The ChrR-like cupin domain-containing protein from Bacillaceae poses a mixed chemical problem. Its site spans strands and loops where hydrophobic side chains lie among charged ones, so a binder must cover nonpolar surface without leaving polar groups unpartnered. The binder here is a nanobody (VHH). All structures and binding outcomes described are computed predictions, and none comes from an assay.

Target sequence: MSEKAVQQRESRYVPASKEWKPLPFEGVFLKTLYRFEEGGSTVLIKMEPNSSFPLHTHPADEEVYVIEGEVRVGKYQLSQGDYLFTPQETIHAPFTREGCILFARSSKALEFLKKEKNTRGEKQ

Starting nanobody: QLQLVESGGGLVQAGGSMRLSCAASRNYLSYEMGWHRQAPGKQRELVAKIWGDKTTYADSVKGRFTISRDNTKNTVYLQMNSLKVEDTAVYYCAAEEILPDEEYWGQGTQVTVSS

Predicted structure:
Amino acid sequence: MSEKAVQQRESRYVPASKEWKPLPFEGVFLKTLYRFEEGGSTVLIKMEPNSSFPLHTHPADEEVYVIEGEVRVGKYQLSQGDYLFTPQETIHAPFTREGCILFARSSKALEFLKKEKNTRGEKQ
Amino acid sequence: QLQLVESGGGLVQAGGSMRLSCAASRNYLSYEMGWHRQAPGKQRELVAKIWGDKTTYADSVKGRFTISRDNTKNTVYLQMNSLKVEDTAVYYCAAEEILPDEEYWGQGTQVTVSS
């Protein structure tokens, strides 16, 4: 059994040429920059015009900075250069009309929430 | 840490049917769930994947295999119909975290299709 109490962390280099990974919902792409030991990450998110990021919550605080374009997050309309701090346990589903590129950071992985649709076979 | 346990594999005759199950140790809504398979001497290949209501199938299994889920049981299924000898492989359940794109795998279950 190995013991990993504390170790020196190394720098993380990600070249600009890293490919965008399409996510399993339309119009949204991911580029992971750094992964935290708590399970979260720092990422770039690209959203095509008229796309949404599905409803989710963050168990830890989230920081978002708009590199390009615009995005609506809850009641906030963000445009290029805007920053939003979102406290843990906030539920949101970002939407963009014109498309955007976002820098986002949270120390713990987000959790997607189920839509209210009733599907056959869903049972406790 | 998400744990995945496959079950339902075994021996089946060609033309037959079999259902595989993958039980997750906790809620998997933040994961794209899927089945992969690896035949002897071949690379592991995607068979089917599901996130929400969206499904994707490999061309070789379209129309014969169906991926589905029962979220109340944290379980994903692969219904395999019209089985062919070529479907013989170890079938692995996988979970790909949407963000930050980490993968988790079960230990696999053998499916053997005899003629």

Numbering is sequential along each chain, not by an antibody scheme. Edits always refer to the binder, and each mutant is built on and compared with the working design, the best so far.

## Mutant 1

The edit p.Ile98Arg replaces a CDR3 residue that rests against target Leu23, Pro24, Phe25 and Phe112. It is expected to reduce affinity and is dropped. No reliable complex emerges, plausibly because this nonpolar patch cannot accommodate a long, charged side chain.

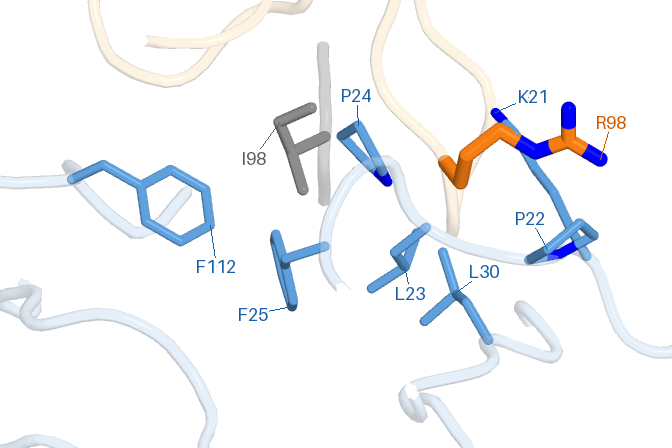
The p.Ile98Arg edit is overlaid on the earlier pose near target Pro24 and Phe112, with the old side chain gray, the new orange and target residues blue. The close-ups each come from a single predicted structure, whose polar contacts are dashed; the text counts only contacts that most of the models share.

## Mutant 2

In p.Leu29Asp/p.Ser30Met/p.Ile98Trp, Ile98 changes alongside two CDR1 residues: Leu29 touches target Lys114, and Ser30 hydrogen-bonds to the target backbone at Leu110 and Phe112. Reduced affinity is expected, so the starting design stays. The binding geometry is uncertain, and no single edit can be blamed.

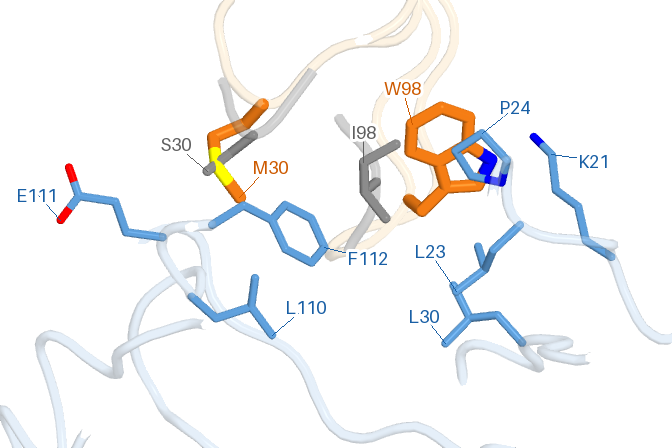
Edits p.Ile98Trp/p.Ser30Met appear with target Leu23, Pro24, Leu110 and Phe112.

## Mutant 3

The CDR3 edits p.Glu97Leu/p.Leu99Gln/p.Pro100Glu replace Glu97, which grazes target Arg35 and Ala109; Leu99, which contacts target Leu30, Val43 and Leu110; and Pro100, which meets target Arg35 and Ser41. Predicted affinity is about unchanged, and the edits are not kept. Without a dependable pose, this tolerance is unexplained.

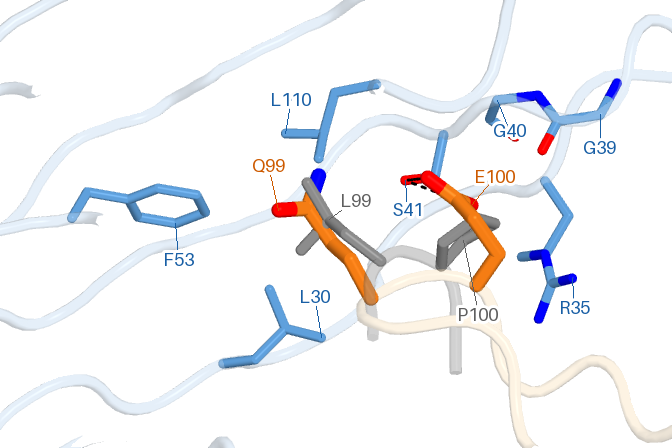
Edits p.Leu99Gln/p.Pro100Glu are shown with target Leu30, Arg35 and Ser41.

## Mutant 4

The edit p.Glu102Arg reverses the charge of a CDR3 residue salt-bridged to target Arg35. It is expected to enhance affinity and enters the working design. The new arginine still lies against Arg35, despite their like charges, and hydrogen-bonds to the backbone of target Phe36. That bond may outweigh the lost ion pair.

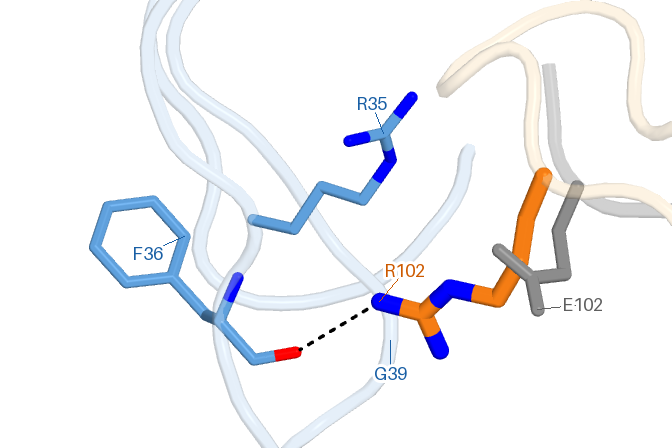
Target Arg35, Phe36 and Gly39 are drawn beside p.Glu102Arg.

## Mutant 5

With p.Ser30Phe/p.Glu97Thr/p.Ile98Phe, the binder exchanges a serine bonded to the target Phe112 backbone, a glutamate skimming target Gly39 and Ala109, and the isoleucine on the nonpolar patch. A large reduction in affinity is expected, and the set is discarded. No pose is trustworthy, though two added rings may crowd the interface.

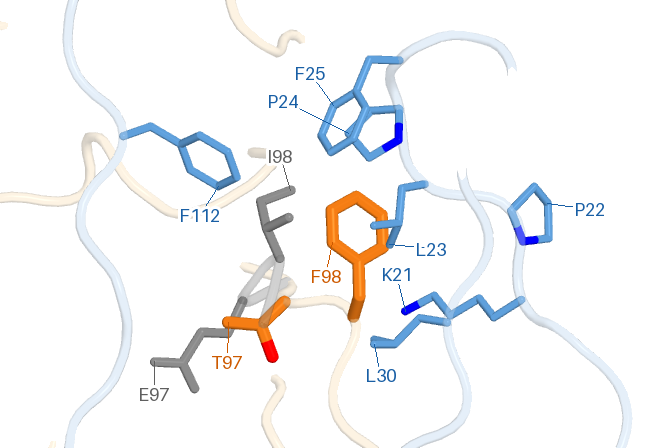
Edits p.Ile98Phe/p.Glu97Thr are overlaid on the earlier pose with target Leu23, Pro24 and Phe25.

## Mutant 6

The set p.Glu97Ile/p.Pro100Asn/p.Asp101Glu alters CDR3 at peripheral Glu97, at Pro100 against target Arg35 and Ser41, and at Asp101, which touches target Lys21 and Leu30, hydrogen-bonds to Thr32 and pairs with Arg35. It is expected to enhance affinity greatly, and all three edits are carried forward.

Binder Asn100 hydrogen-bonds to the target backbone at Gly39 and Gly40, and through its own backbone to Arg35. Binder Glu101 forms salt bridges with both target Lys21 and Arg35, while the new isoleucine remains marginal. The added amide and longer acid probably extend the polar network, although their contributions are not separated here.

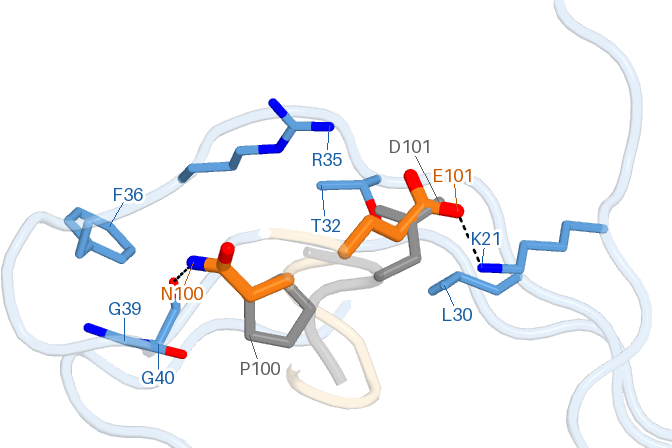
Edits p.Pro100Asn/p.Asp101Glu appear with target Lys21, Arg35, Gly39 and Gly40.

## Mutant 7

The edits p.Trp51Leu/p.Asp53Ala/p.Glu96Asp/p.Asn100Leu span two loops. In CDR2, Trp51 covers target Pro24, Phe25, Pro54 and Phe112, and Asp53 brushes target Lys114 and Lys117. In CDR3, Glu96 pairs with target Lys21, and Asn100 bonds to the target glycines. Affinity is expected to fall sharply, so none is retained. No convincing pose is found; losing the aromatic ring and the amide could both contribute.

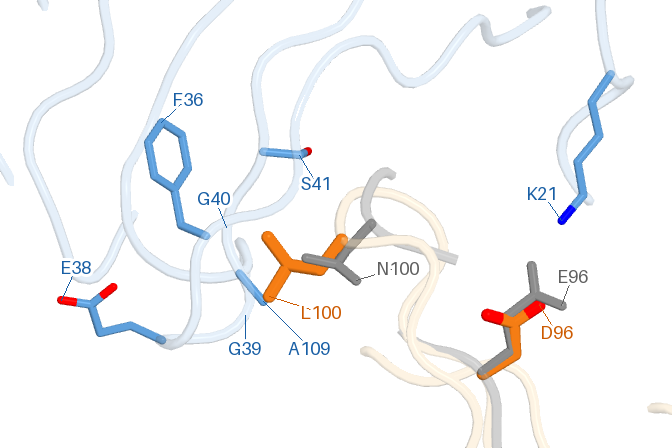
Edits p.Asn100Leu/p.Glu96Asp are overlaid on the earlier pose near target Lys21, Gly39 and Gly40.

## Mutant 8

Alone, p.Trp51Phe shrinks the ring system lying on target Pro24, Phe25, Pro54 and Phe112. Little change in affinity is expected, and tryptophan stays. Phenylalanine keeps all these partners except Pro54, suggesting that one ring suffices.

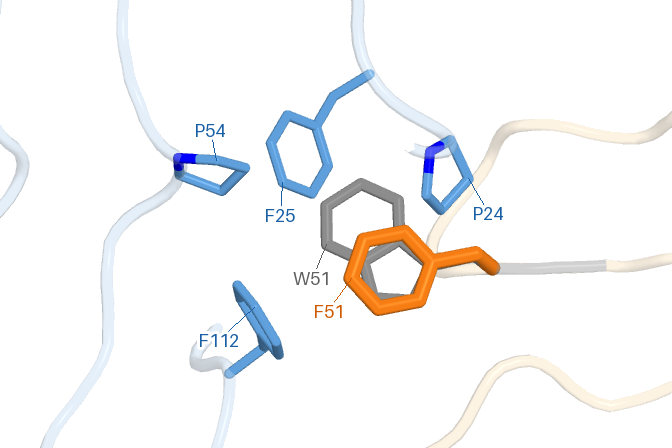
Target Pro24, Phe25, Pro54 and Phe112 are shown around p.Trp51Phe.

## Mutant 9

The edit p.Asp53Glu lengthens an acid that scarcely reaches target Lys114 and Lys117. Predicted affinity holds roughly level, and the edit is not adopted. The glutamate finds no lasting partner, so this position probably contributes little.

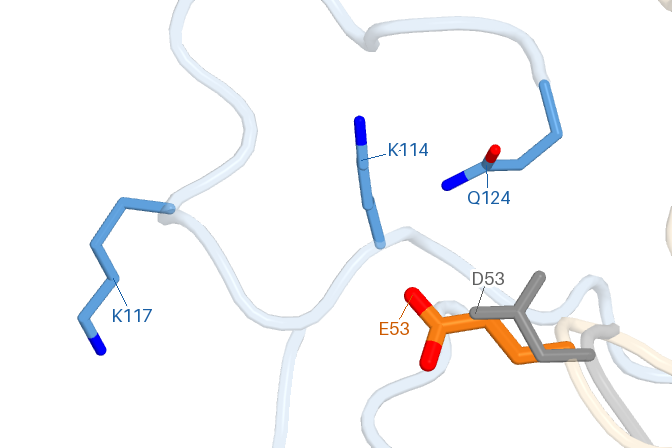
The p.Asp53Glu edit appears with target Lys114, Lys117 and Gln124.

## Mutant 10

In p.Glu101Arg, a base replaces the acid bridging target Lys21 and Arg35. This is expected to reduce affinity greatly, and glutamate remains. The mutant cannot be placed reliably, consistent with repulsion from those two positive residues.

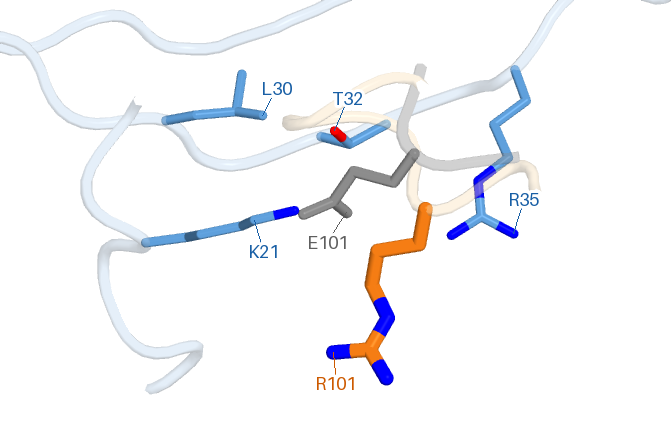
The p.Glu101Arg edit is overlaid on the earlier pose beside target Lys21, Thr32 and Arg35.

## Mutant 11

The set p.Tyr28Val/p.Glu32Leu/p.Trp51Phe/p.Gly52Leu alters CDR1 and CDR2. Binder Tyr28 and Gly52 lack stable target contacts, Glu32 touches target Pro24, and Trp51 covers the nonpolar patch. Enhanced affinity is expected, and this becomes the working design.

Binder Leu32 rests on target Pro24, binder Leu52 reaches target Pro54, and the valine makes no persistent contact. Since p.Trp51Phe alone is neutral, the gain probably involves the other edits, perhaps through these leucine-proline contacts.

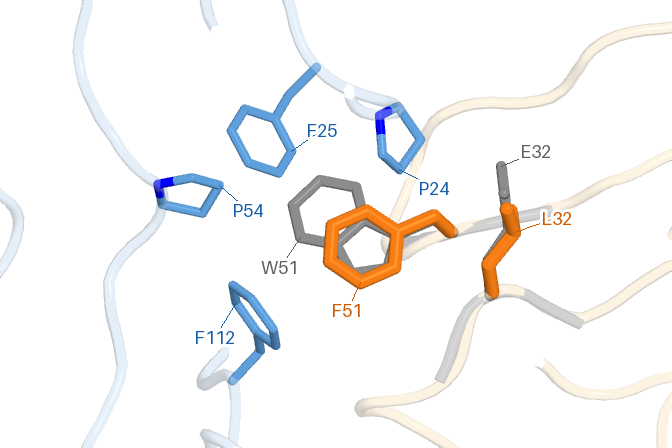
Edits p.Trp51Phe/p.Glu32Leu are drawn with target Pro24, Phe25, Pro54 and Phe112.

## Mutant 12

The edits p.Ser30Lys/p.Leu99Met/p.Asn100Trp replace two side chains bonded to the target backbone, plus a leucine now nestled among target Leu23, Leu30, Phe53 and Leu110. They are expected to reduce affinity substantially and are dropped. The pose is uncertain, but lost hydrogen bonds and added bulk are plausible causes.

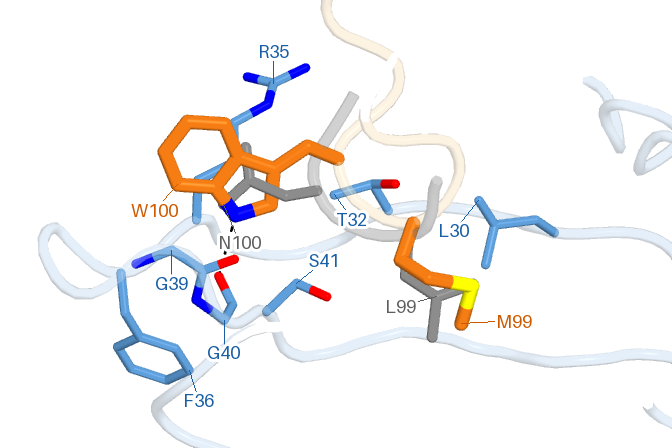
Edits p.Leu99Met/p.Asn100Trp appear with target Leu30, Arg35 and Gly40.

## Mutant 13

The single edit p.Ile98Trp enlarges the residue contacting target Pro24 and Phe112. Much lower affinity is predicted, so isoleucine stays. No reliable complex results; together with the arginine mutant, this suggests limited room.

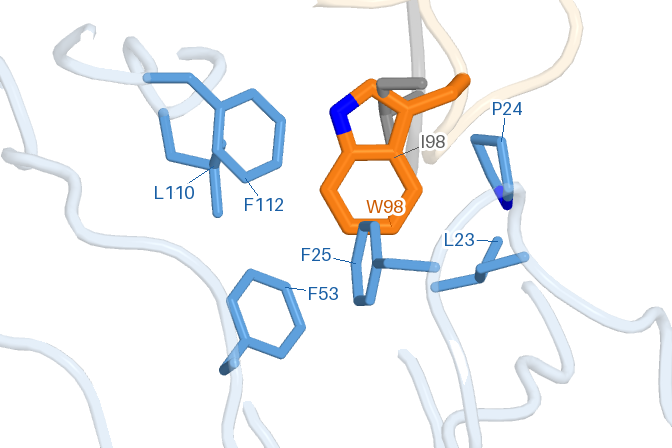
Target Pro24, Phe25 and Phe112 are shown around p.Ile98Trp.

## Mutant 14

In p.Leu29Thr/p.Leu52Phe/p.Leu99Val, three leucines change, which respectively touch target Lys114, Pro54 and the pocket around Leu30. The expected reduction in affinity is large, and all three leucines stay.

The threonine has no stable partner, and the phenylalanine shifts to target Phe112 and Leu113. The valine contacts target Val43 and Leu110 but loses Leu23, Leu30 and Phe53. Poorer pocket filling may contribute, though it is not isolated.

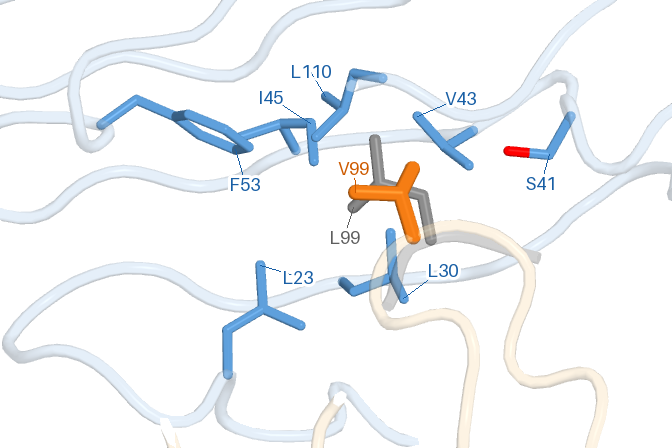
The p.Leu99Val edit appears with target Leu23, Leu30, Val43, Phe53 and Leu110.

## Mutant 15

The edit p.Glu101Tyr removes the carboxylate engaging target Lys21, Arg35 and Thr32. It is expected to reduce affinity and is set aside. Tyrosine leans on target Leu30 and Thr32 without either salt bridge, and binder Glu96 also loses its pairing with target Lys21. Packing apparently cannot replace charge here.

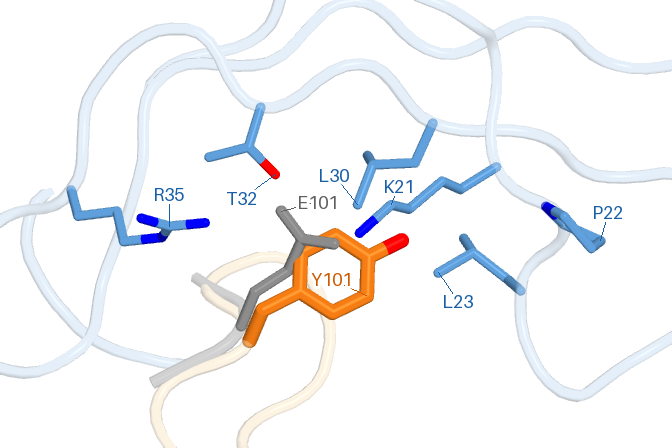
Target Lys21, Leu30, Thr32 and Arg35 are drawn beside p.Glu101Tyr.

## Mutant 16

With p.Asn100Thr, a hydroxyl replaces the amide now bonded to the target backbone at Phe36 and Gly40. Reduced affinity is expected, and asparagine is kept. Threonine preserves the main-chain bond to target Arg35 but makes neither side-chain bond, probably for lack of reach. Binder Glu101 also loses its salt bridge to that arginine.

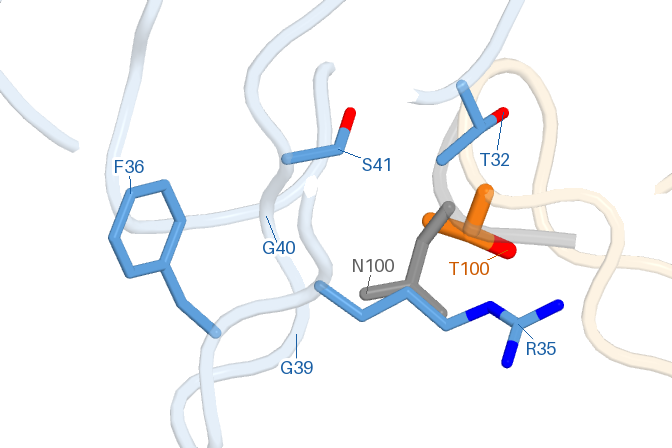
The p.Asn100Thr edit is shown with target Arg35, Phe36, Gly39 and Gly40.

## Mutant 17

The set p.Ser30Ala/p.Leu52Phe/p.Glu96Arg/p.Leu99Pro changes residues that respectively engage the target's Phe112 backbone, Pro54, Lys21 and hydrophobic pocket. It is expected to reduce affinity severely and is not retained. No dependable pose is available. Proline lacks a backbone NH and might break the bond from binder position 99 to target Thr32, while arginine may repel target Lys21.

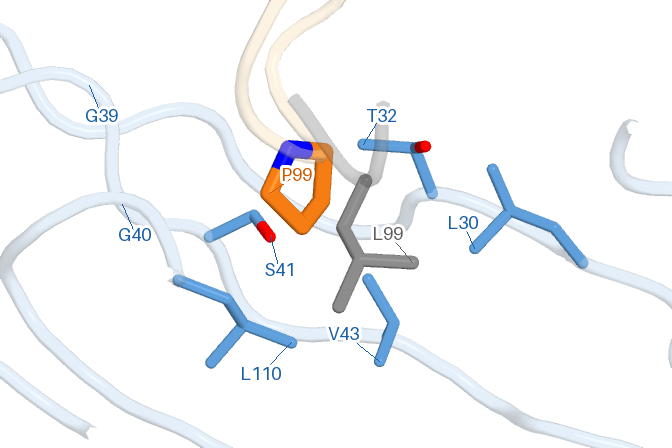
The p.Leu99Pro edit is overlaid on the earlier pose near target Leu30, Thr32 and Leu110.

## What the predictions favor

Mutant 11 is the best design overall, with a confidently modelled interface and much higher predicted affinity than the start. It carries p.Tyr28Val/p.Glu32Leu/p.Trp51Phe/p.Gly52Leu/p.Glu97Ile/p.Pro100Asn/p.Asp101Glu/p.Glu102Arg.

Final sequence: QLQLVESGGGLVQAGGSMRLSCAASRNVLSYLMGWHRQAPGKQRELVAKIFLDKTTYADSVKGRFTISRDNTKNTVYLQMNSLKVEDTAVYYCAAEIILNEREYWGQGTQVTVSS

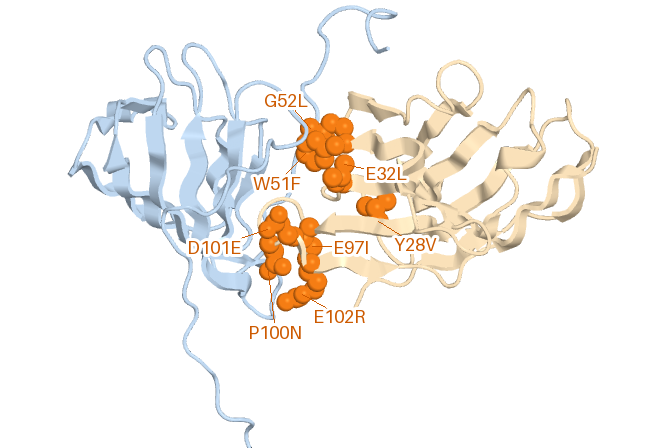
The final complex shows the target in pale blue and the binder in pale orange, with side chains that differ from the start as orange spheres.

CDR3 carries most of the interface. There the predictions favor compact, nonpolar Ile98 and pocket-filling Leu99, with Asn100 and Arg102 hydrogen-bonding to the target backbone. They favor acids at binder positions 96, facing target Lys21, and 101, spanning target Lys21 and Arg35.

In the other loops, either tryptophan or phenylalanine suits binder position 51. Leucines at 32 and 52 against the target prolines, and a small hydrogen-bonding serine at 30, are also favored, though only on evidence from combined edits. The changes to avoid are bulky or charged residues at 98, loss of the amide at 100, and loss of the negative charge at 101.